Researcher: The target is a DUF2787 domain-containing protein from Gammaproteobacteria.

Target sequence: MTIPFAGDFALPVSQALMSILSQELVRSGMVLKGKSSLVFNFRGPDYGLVRGGFHPVEIRLLKRKDRWQFDYVTDFSYQGAEEMAELVKEIDFNFLSEEYYLIRYGQMGPESARELYTMWELNFVSYYQMGVFTVSVAA

Starting minibinder sequence: KLTKEEKKLRRAMAVAAASQPQDIDDKEKEALIDAILADEDEENEELDARVEAFLDRMARRLREFRR

The two are predicted to dock like this:
Amino acid sequence: MTIPFAGDFALPVSQALMSILSQELVRSGMVLKGKSSLVFNFRGPDYGLVRGGFHPVEIRLLKRKDRWQFDYVTDFSYQGAEEMAELVKEIDFNFLSEEYYLIRYGQMGPESARELYTMWELNFVSYYQMGVFTVSVAA
Amino acid sequence: KLTKEEKKLRRAMAVAAASQPQDIDDKEKEALIDAILADEDEENEELDARVEAFLDRMARRLREFRR
């Protein structure tokens, strides 16, 4: 089964990412009928207070009519020192509002956001293919 | 030519990209992140050149996958 995506994305979403989401939906046993929202959470096993490791990722999809669209793709990192560190948004690609956030900068213009998204997605797909994430799906 | 604001953005993009595991040498990435975070005045042009080289390298990975 594949998620019927709308084809007009604000950022250059690859076929690989769409396939990952469809695969994880099937693996979860979640049924699309009756749902208007899907949230995917990707969590690596050893991400913590040390730089490096696989950042947690959250992706939300919204249903419009018969098709699914991206709401946001968000990458998180720990910020702060030691026991006071908090998991915060490092990059937020908000497709629906077309607002793109980068933690040490603020809001990015669309051209810079597309560039960062392309690099980010390549890494994310690679990490998924390595099998490093535990994935959950919620409606 | 990049403005000072654009250089800030490019540095922030490099930190974000380098903070995750990649095929690239982890020590090299850590050194770049440390140098960026230590340069609070953002007036080190050699460092800005390193940032652009790193981002170019990331972009080359994408082009190589397409070939």

Modeller: All structures and binding outcomes here are computed predictions, not measurements.

Researcher: The first mutation is E30D, in binder helix 2, where E30 forms a salt bridge with target R51. True or false: predicted binding changes very little.

Modeller: True. Aspartate keeps the charge but is one carbon shorter, and it makes no lasting target contact. That salt bridge seems to contribute little. The starting design remains the baseline.

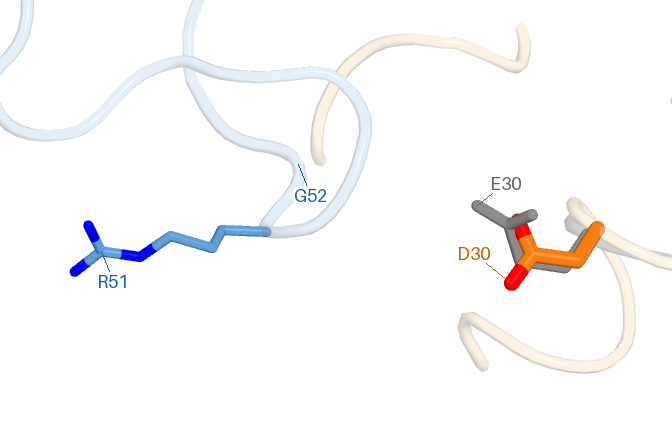
Binder E30D beside target R51 and G52, with the old side chain gray, the new one orange and target residues blue. Here and below, any dashes link polar atoms that lie close in one sampled model; the text goes by what most predictions agree on, which may be fewer bonds.

Researcher: In binder helix 1, Q20 rests against target H55 and Y127 and hydrogen-bonds to D75. Is Q20N likely to gain or lose affinity?

Modeller: Likely neither, so the baseline stays. The shorter amide still meets target H55 and Y127 but loses the D75 bond, and binder P21 loses its backbone hydrogen bond to target Y127. Neither bond appears essential.

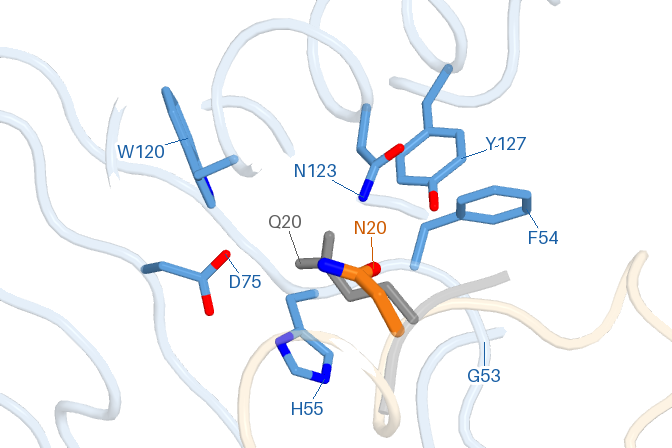
Binder Q20N among target H55, D75 and Y127.

Researcher: Binder M13, in helix 1, lies against target L102, E115 and L116, while binder loop residue Q22 grazes target N123 and Y127. What is the expected outcome of M13I with Q22E?

Modeller: Probably diminished binding, and neither is kept. The variant cannot be placed reliably on the target. Branched isoleucine may fit poorly where flexible methionine did, but the new negative charge could also be responsible.

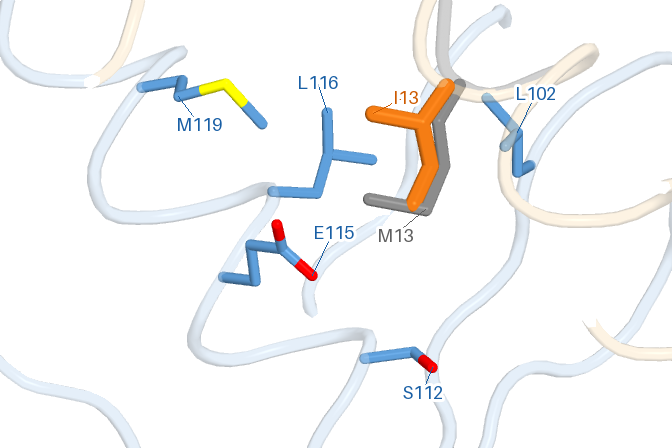
Binder M13I with target L102, E115 and L116.

Researcher: Judge A16L with L62I. Binder A16, in helix 1, just reaches target E90, I91 and L102, and binder L62, in helix 3, contacts target T118. Does predicted binding drop?

Modeller: Yes, it drops, and the baseline stands. No dependable bound arrangement emerges. Leucine might crowd the space around position 16, though its effect cannot be separated from the change of shape at 62.

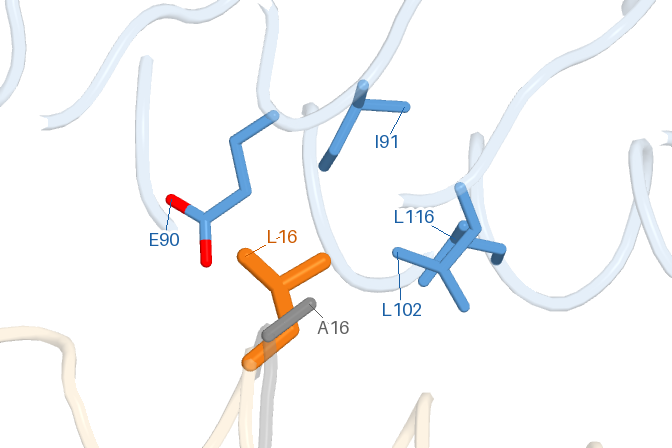
Binder A16L facing target E90, I91, L102 and L116.

Researcher: L9K and A12S both alter binder helix 1. L9 touches target Y105 and M108, and A12 touches target L102 and R104. True or false: the pair leaves modelled binding much the same.

Modeller: False; predicted binding deteriorates sharply, so both are discarded. How this variant would dock is uncertain. Both mutations put polar groups on a nonpolar face of the helix, where burying them is probably costly.

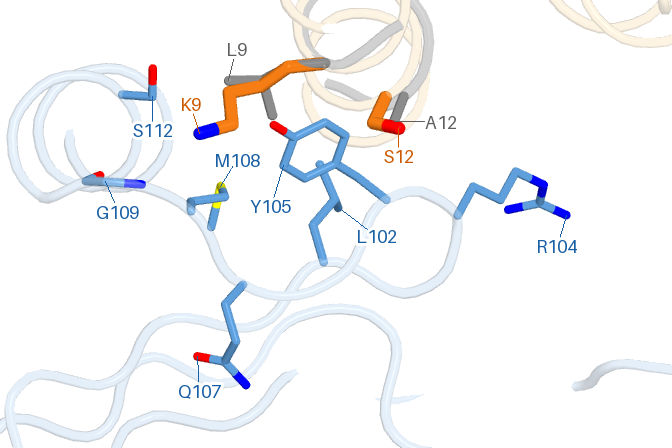
Binder L9K and A12S, overlaid on the earlier design's pose, near target L102, R104, Y105 and M108.

Researcher: L62V alone shortens the binder helix 3 residue that sits on target T118. Assess whether it is likely to gain or lose affinity.

Modeller: Likely to gain, and L62V enters the baseline. Valine contacts target M119 and L122 as well as T118. Although smaller, it touches more of the target, perhaps because it lets the two helices settle together more snugly.

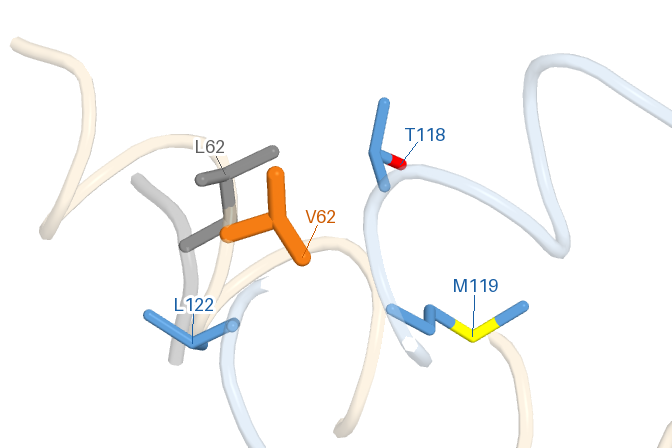
Binder L62V against target T118, M119 and L122.

Researcher: Binder D34, in helix 2, has a salt bridge to target R51, and binder R66, in helix 3, brushes target P12, S14 and E121. What is expected from D34K with R66K?

Modeller: Probably weaker binding, so the baseline is retained. Neither lysine holds a target contact, and binder R61 comes away from target L122. Reversing the charge near target R51 is a plausible cause, but R66K may contribute.

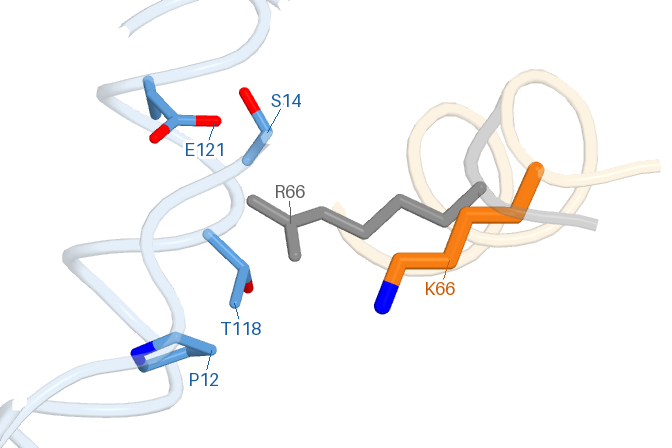
Binder R66K near target P12, S14 and E121.

Researcher: Consider A12I with S19H in binder helix 1. A12 sits against target L102 and R104, and S19 lightly touches target H55 and E90. Does computed binding drop?

Modeller: Yes, it is predicted to drop steeply, and neither is adopted. There is no trustworthy complex to inspect. Position 12 may have room for little more than a methyl group, although the bulkier histidine could also interfere.

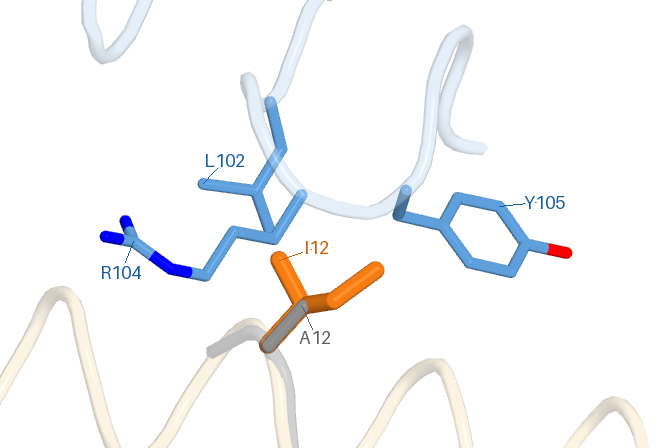
Binder A12I, overlaid on the earlier design's pose, beside target L102, R104 and Y105.

Researcher: Binder D26, in helix 2, has no stable target contact, while binder F65, in helix 3, leans on target L122. True or false: D26P with F65D changes predicted binding very little.

Modeller: False; predicted binding improves greatly, and both join L62V in the baseline. P26 makes no stable contact either, and D65 still touches target L122, so these contacts don't explain the gain. Proline might steady the beginning of helix 2, or aspartate might suit a partly exposed site better than phenylalanine. Neither can be credited alone.

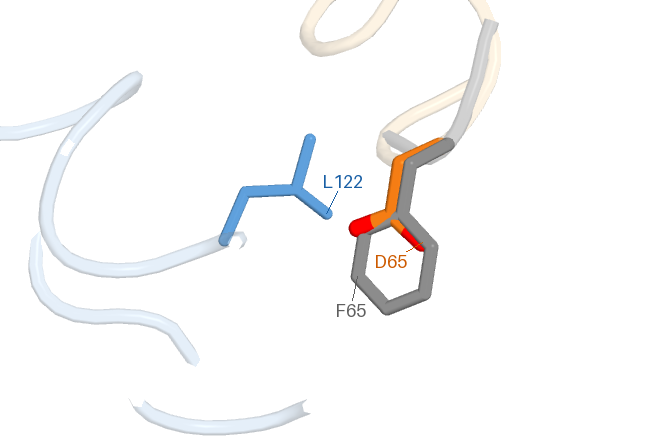
Binder F65D next to target L122.

Researcher: In binder helix 1, E5 touches and hydrogen-bonds to target Y105, and M13 contacts target L102, E115 and L116. Is E5M with M13Y likely to gain or lose affinity?

Modeller: Likely to lose a great deal, so the baseline holds. M5 touches target Y105 without the hydrogen bond, while Y13 meets target I91, L116 and M119. The binder shifts: its A16 leaves target I91, and its Q20 loses target W120 and N123. The rigid ring may displace helix 1, with the lost bond possibly adding to the cost.

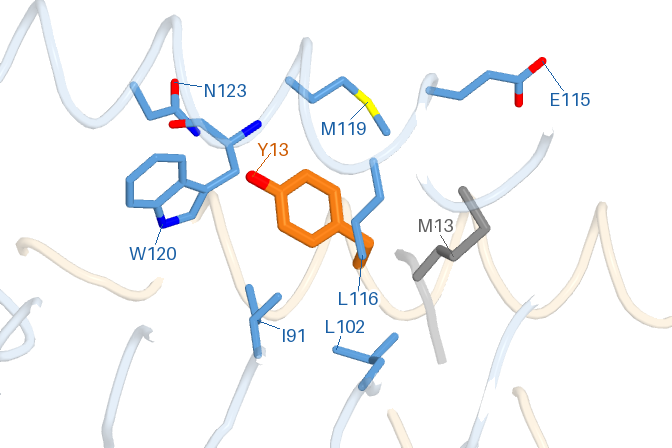
Binder M13Y among target I91, L102, E115, L116 and M119.

Researcher: Binder K8, also in helix 1, lies against target Y105. What is the expected outcome of K8I?

Modeller: Probably much weaker binding, with no reliable docking, so K8 stays. Lysine can lay its flexible carbon chain along an aromatic ring while keeping its charge in water. Short, branched isoleucine presumably cannot fill that role, despite being more hydrophobic.

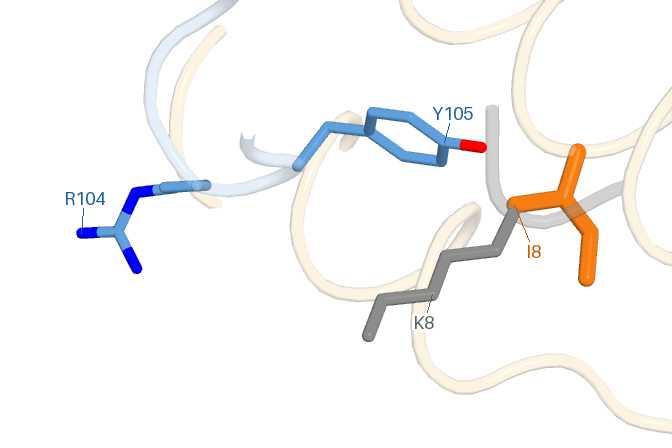
Binder K8I beside target R104 and Y105.

Researcher: Judge I33L with V62L. Binder I33, in helix 2, skims target R51, and binder V62 contacts target T118, M119 and L122. Does predicted binding fall?

Modeller: Yes, by a wide margin, and both are set aside. L33 has no persistent contact, and L62 keeps only target L122. Binder Q20 trades target W120 and N123 for H55, and binder A16 loses target I91. Since L62V helped alone, undoing it probably explains at least part of the loss.

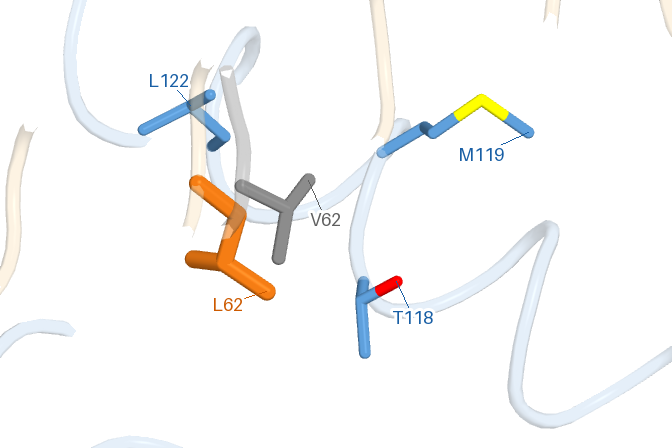
Binder V62L against target T118, M119 and L122.

Researcher: Binder M58, in helix 3, rests on target M119. True or false: M58Y makes little difference to modelled binding.

Modeller: False; modelled binding deteriorates severely, so M58 stays. Tyrosine keeps target M119 and adds packing and a hydrogen bond with N123. However, binder Q20 loses target N123 and W120, bonding to D75 instead, and binder A16 loses target I91. The ring may compete with Q20 for target N123, disturbing more than it adds.

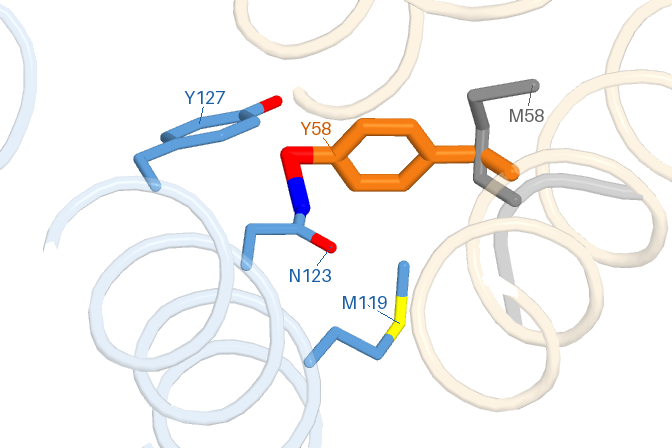
Binder M58Y near target M119, N123 and Y127, with the old binder overlaid on the new pose.

Researcher: Binder loop residue P21 nestles against target G52, G53, F54 and Y127, with a backbone hydrogen bond to Y127. Binder D39, in helix 2, has no sustained contact. Assess P21S with D39H: a likely gain or loss of affinity?

Modeller: Likely a large gain, and both enter the baseline. S21 hydrogen-bonds to target N123, while binder Q22 now covers target G53, F54 and Y127. Binder S19 gains hydrogen bonds to target H55, and binder A16 gains contact with target E90. Removing proline may free the loop to refit. H39 makes no steady contact, but an indirect contribution cannot be excluded.

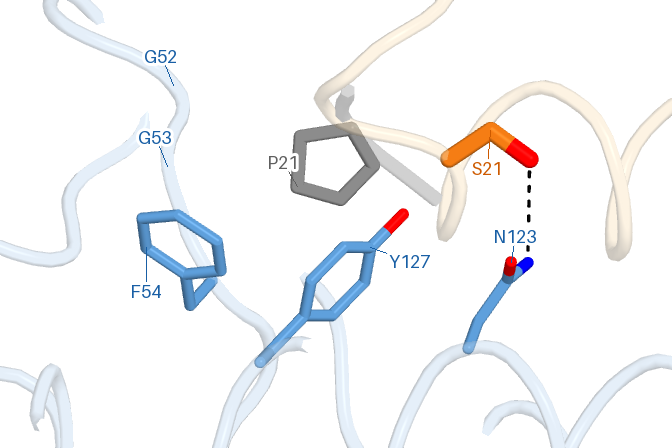
Binder P21S with target G52, G53, F54, N123 and Y127.

Researcher: Besides that packing, binder Q22 hydrogen-bonds to the backbone of target G53 and, through its own backbone, to target Y127. Binder V62 meets target T118, M119 and L122. What is expected of Q22Y with V62T?

Modeller: Probably reduced binding, so neither is carried forward. Y22 retains target F54 and Y127 but loses G53, and binder A12 loses target R104. T62 keeps valine's partners but brings a hydroxyl into a largely nonpolar patch. Either the missing hydrogen bond or that added polarity could be the cause.

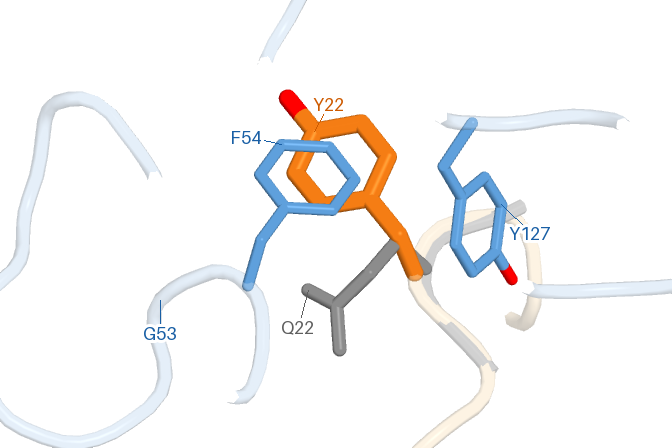
Binder Q22Y beside target G53, F54 and Y127.

Researcher: Binder S21 hydrogen-bonds to target N123, and binder L37, in helix 2, touches target R104. With S21L and L37R, does predicted binding drop?

Modeller: No, it holds steady, and the baseline is unchanged. L21 only grazes target N123 and Y127, and R37 places a positive charge near target R104. Binder A12 loses that arginine, while binder M13 gains target S112. Unless the effects cancel, neither the serine's hydrogen bond nor the leucine's packing seems critical.

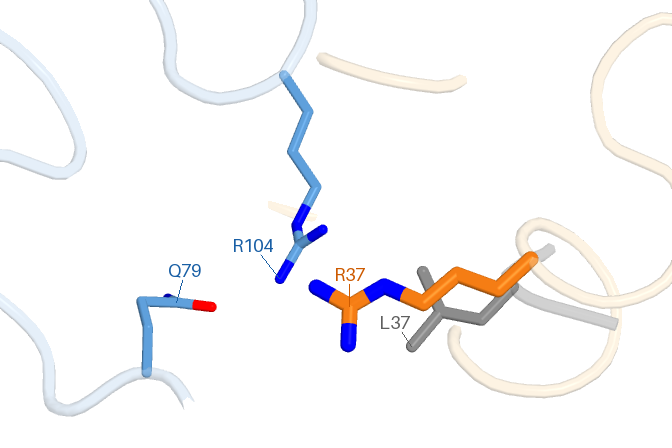
Binder L37R near target Q79 and R104.

Researcher: Binder S19 hydrogen-bonds to target H55 through both backbone and side chain, and binder A59, in helix 3, scarcely reaches target M119. True or false: S19A with A59R changes computed binding very little.

Modeller: True, so the baseline remains. A19 keeps only the backbone bond. R59 lies against target E115 and forms a salt bridge, but binder R10 loses its own bridge to that glutamate, and binder A12 loses target R104. Exchanging one bridge for another probably brings little net benefit.

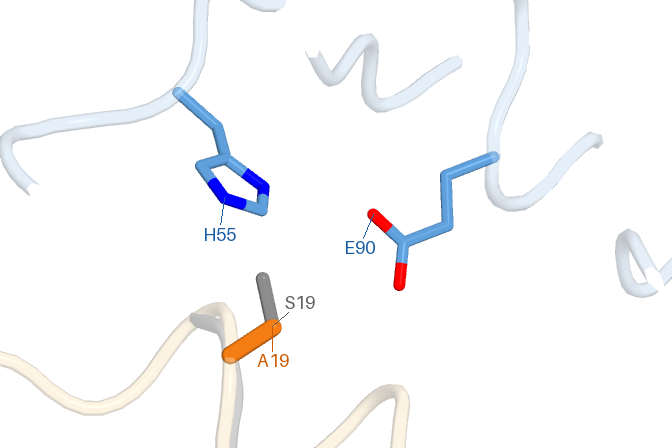
Binder S19A with target H55 and E90.

Researcher: Binder A16 now sits against target E90 and I91, and binder loop residue D23 brushes target Y127. Is A16L with D23Y likely to gain or lose affinity?

Modeller: Likely to lose, and neither is kept. L16 adds target L102 and L116, and Y23 reaches target L122. Binder Q20 gains hydrogen bonds to target H55, D75 and Y127, but binder S19 loses its bonds to that histidine and binder A12 loses target R104. Both variants containing A16L fare worse, suggesting that bulk here unseats helix 1, though neither isolates it.

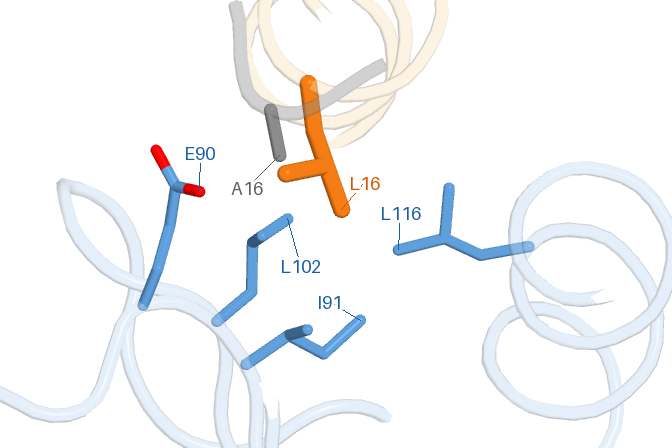
Binder A16L among target E90, I91, L102 and L116.

Researcher: Which design comes out best overall?

Modeller: The one carrying P21S, D26P, D39H, L62V and F65D. It is predicted to bind far better than the start, with a confidently modelled interface.

Its sequence is: KLTKEEKKLRRAMAVAAASQSQDIDPKEKEALIDAILAHEDEENEELDARVEAFLDRMARRVREDRR

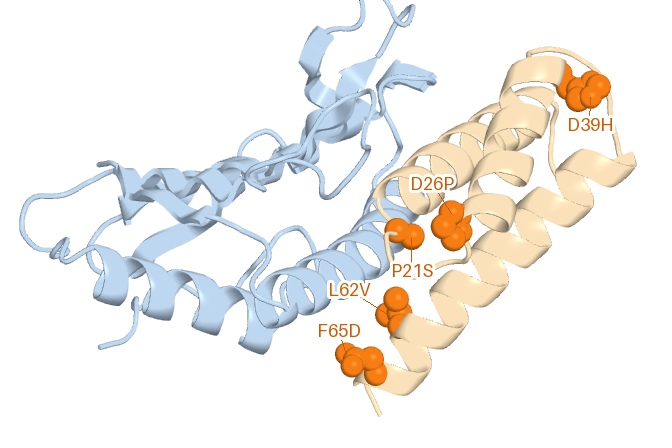
The final complex, with the target pale blue, the binder pale orange and side chains that differ from the start as orange spheres.

Researcher: What does this target want from a binder?

Modeller: The predictions favor two closely fitted helices and an adaptable loop. In binder helix 1, E5, K8 and L9 gather around target Y105, with the clearest evidence for lysine at 8. Flexible, nonpolar M13 suits target L102 and L116, and small alanines appear preferable at 12 and 16, although these readings rest on paired mutations.

In binder helix 3, they favor methionine at 58 against target M119 and compact, nonpolar valine at 62 against target T118, M119 and L122. Around the binder loop, Q20 supplies an amide to target W120 and N123, and Q22 does so to the backbone of target G53. P21S with D39H and D26P with F65D are each supported only as pairs.

The predictions argue against isoleucine at binder position 8, tyrosine at 58 and leucine at 62, and more tentatively against polar residues at 9 and 12 or extra bulk at 12, 13 and 16. A larger side chain can add contacts here and still weaken predicted binding, so the contacts it displaces matter as much as those it makes.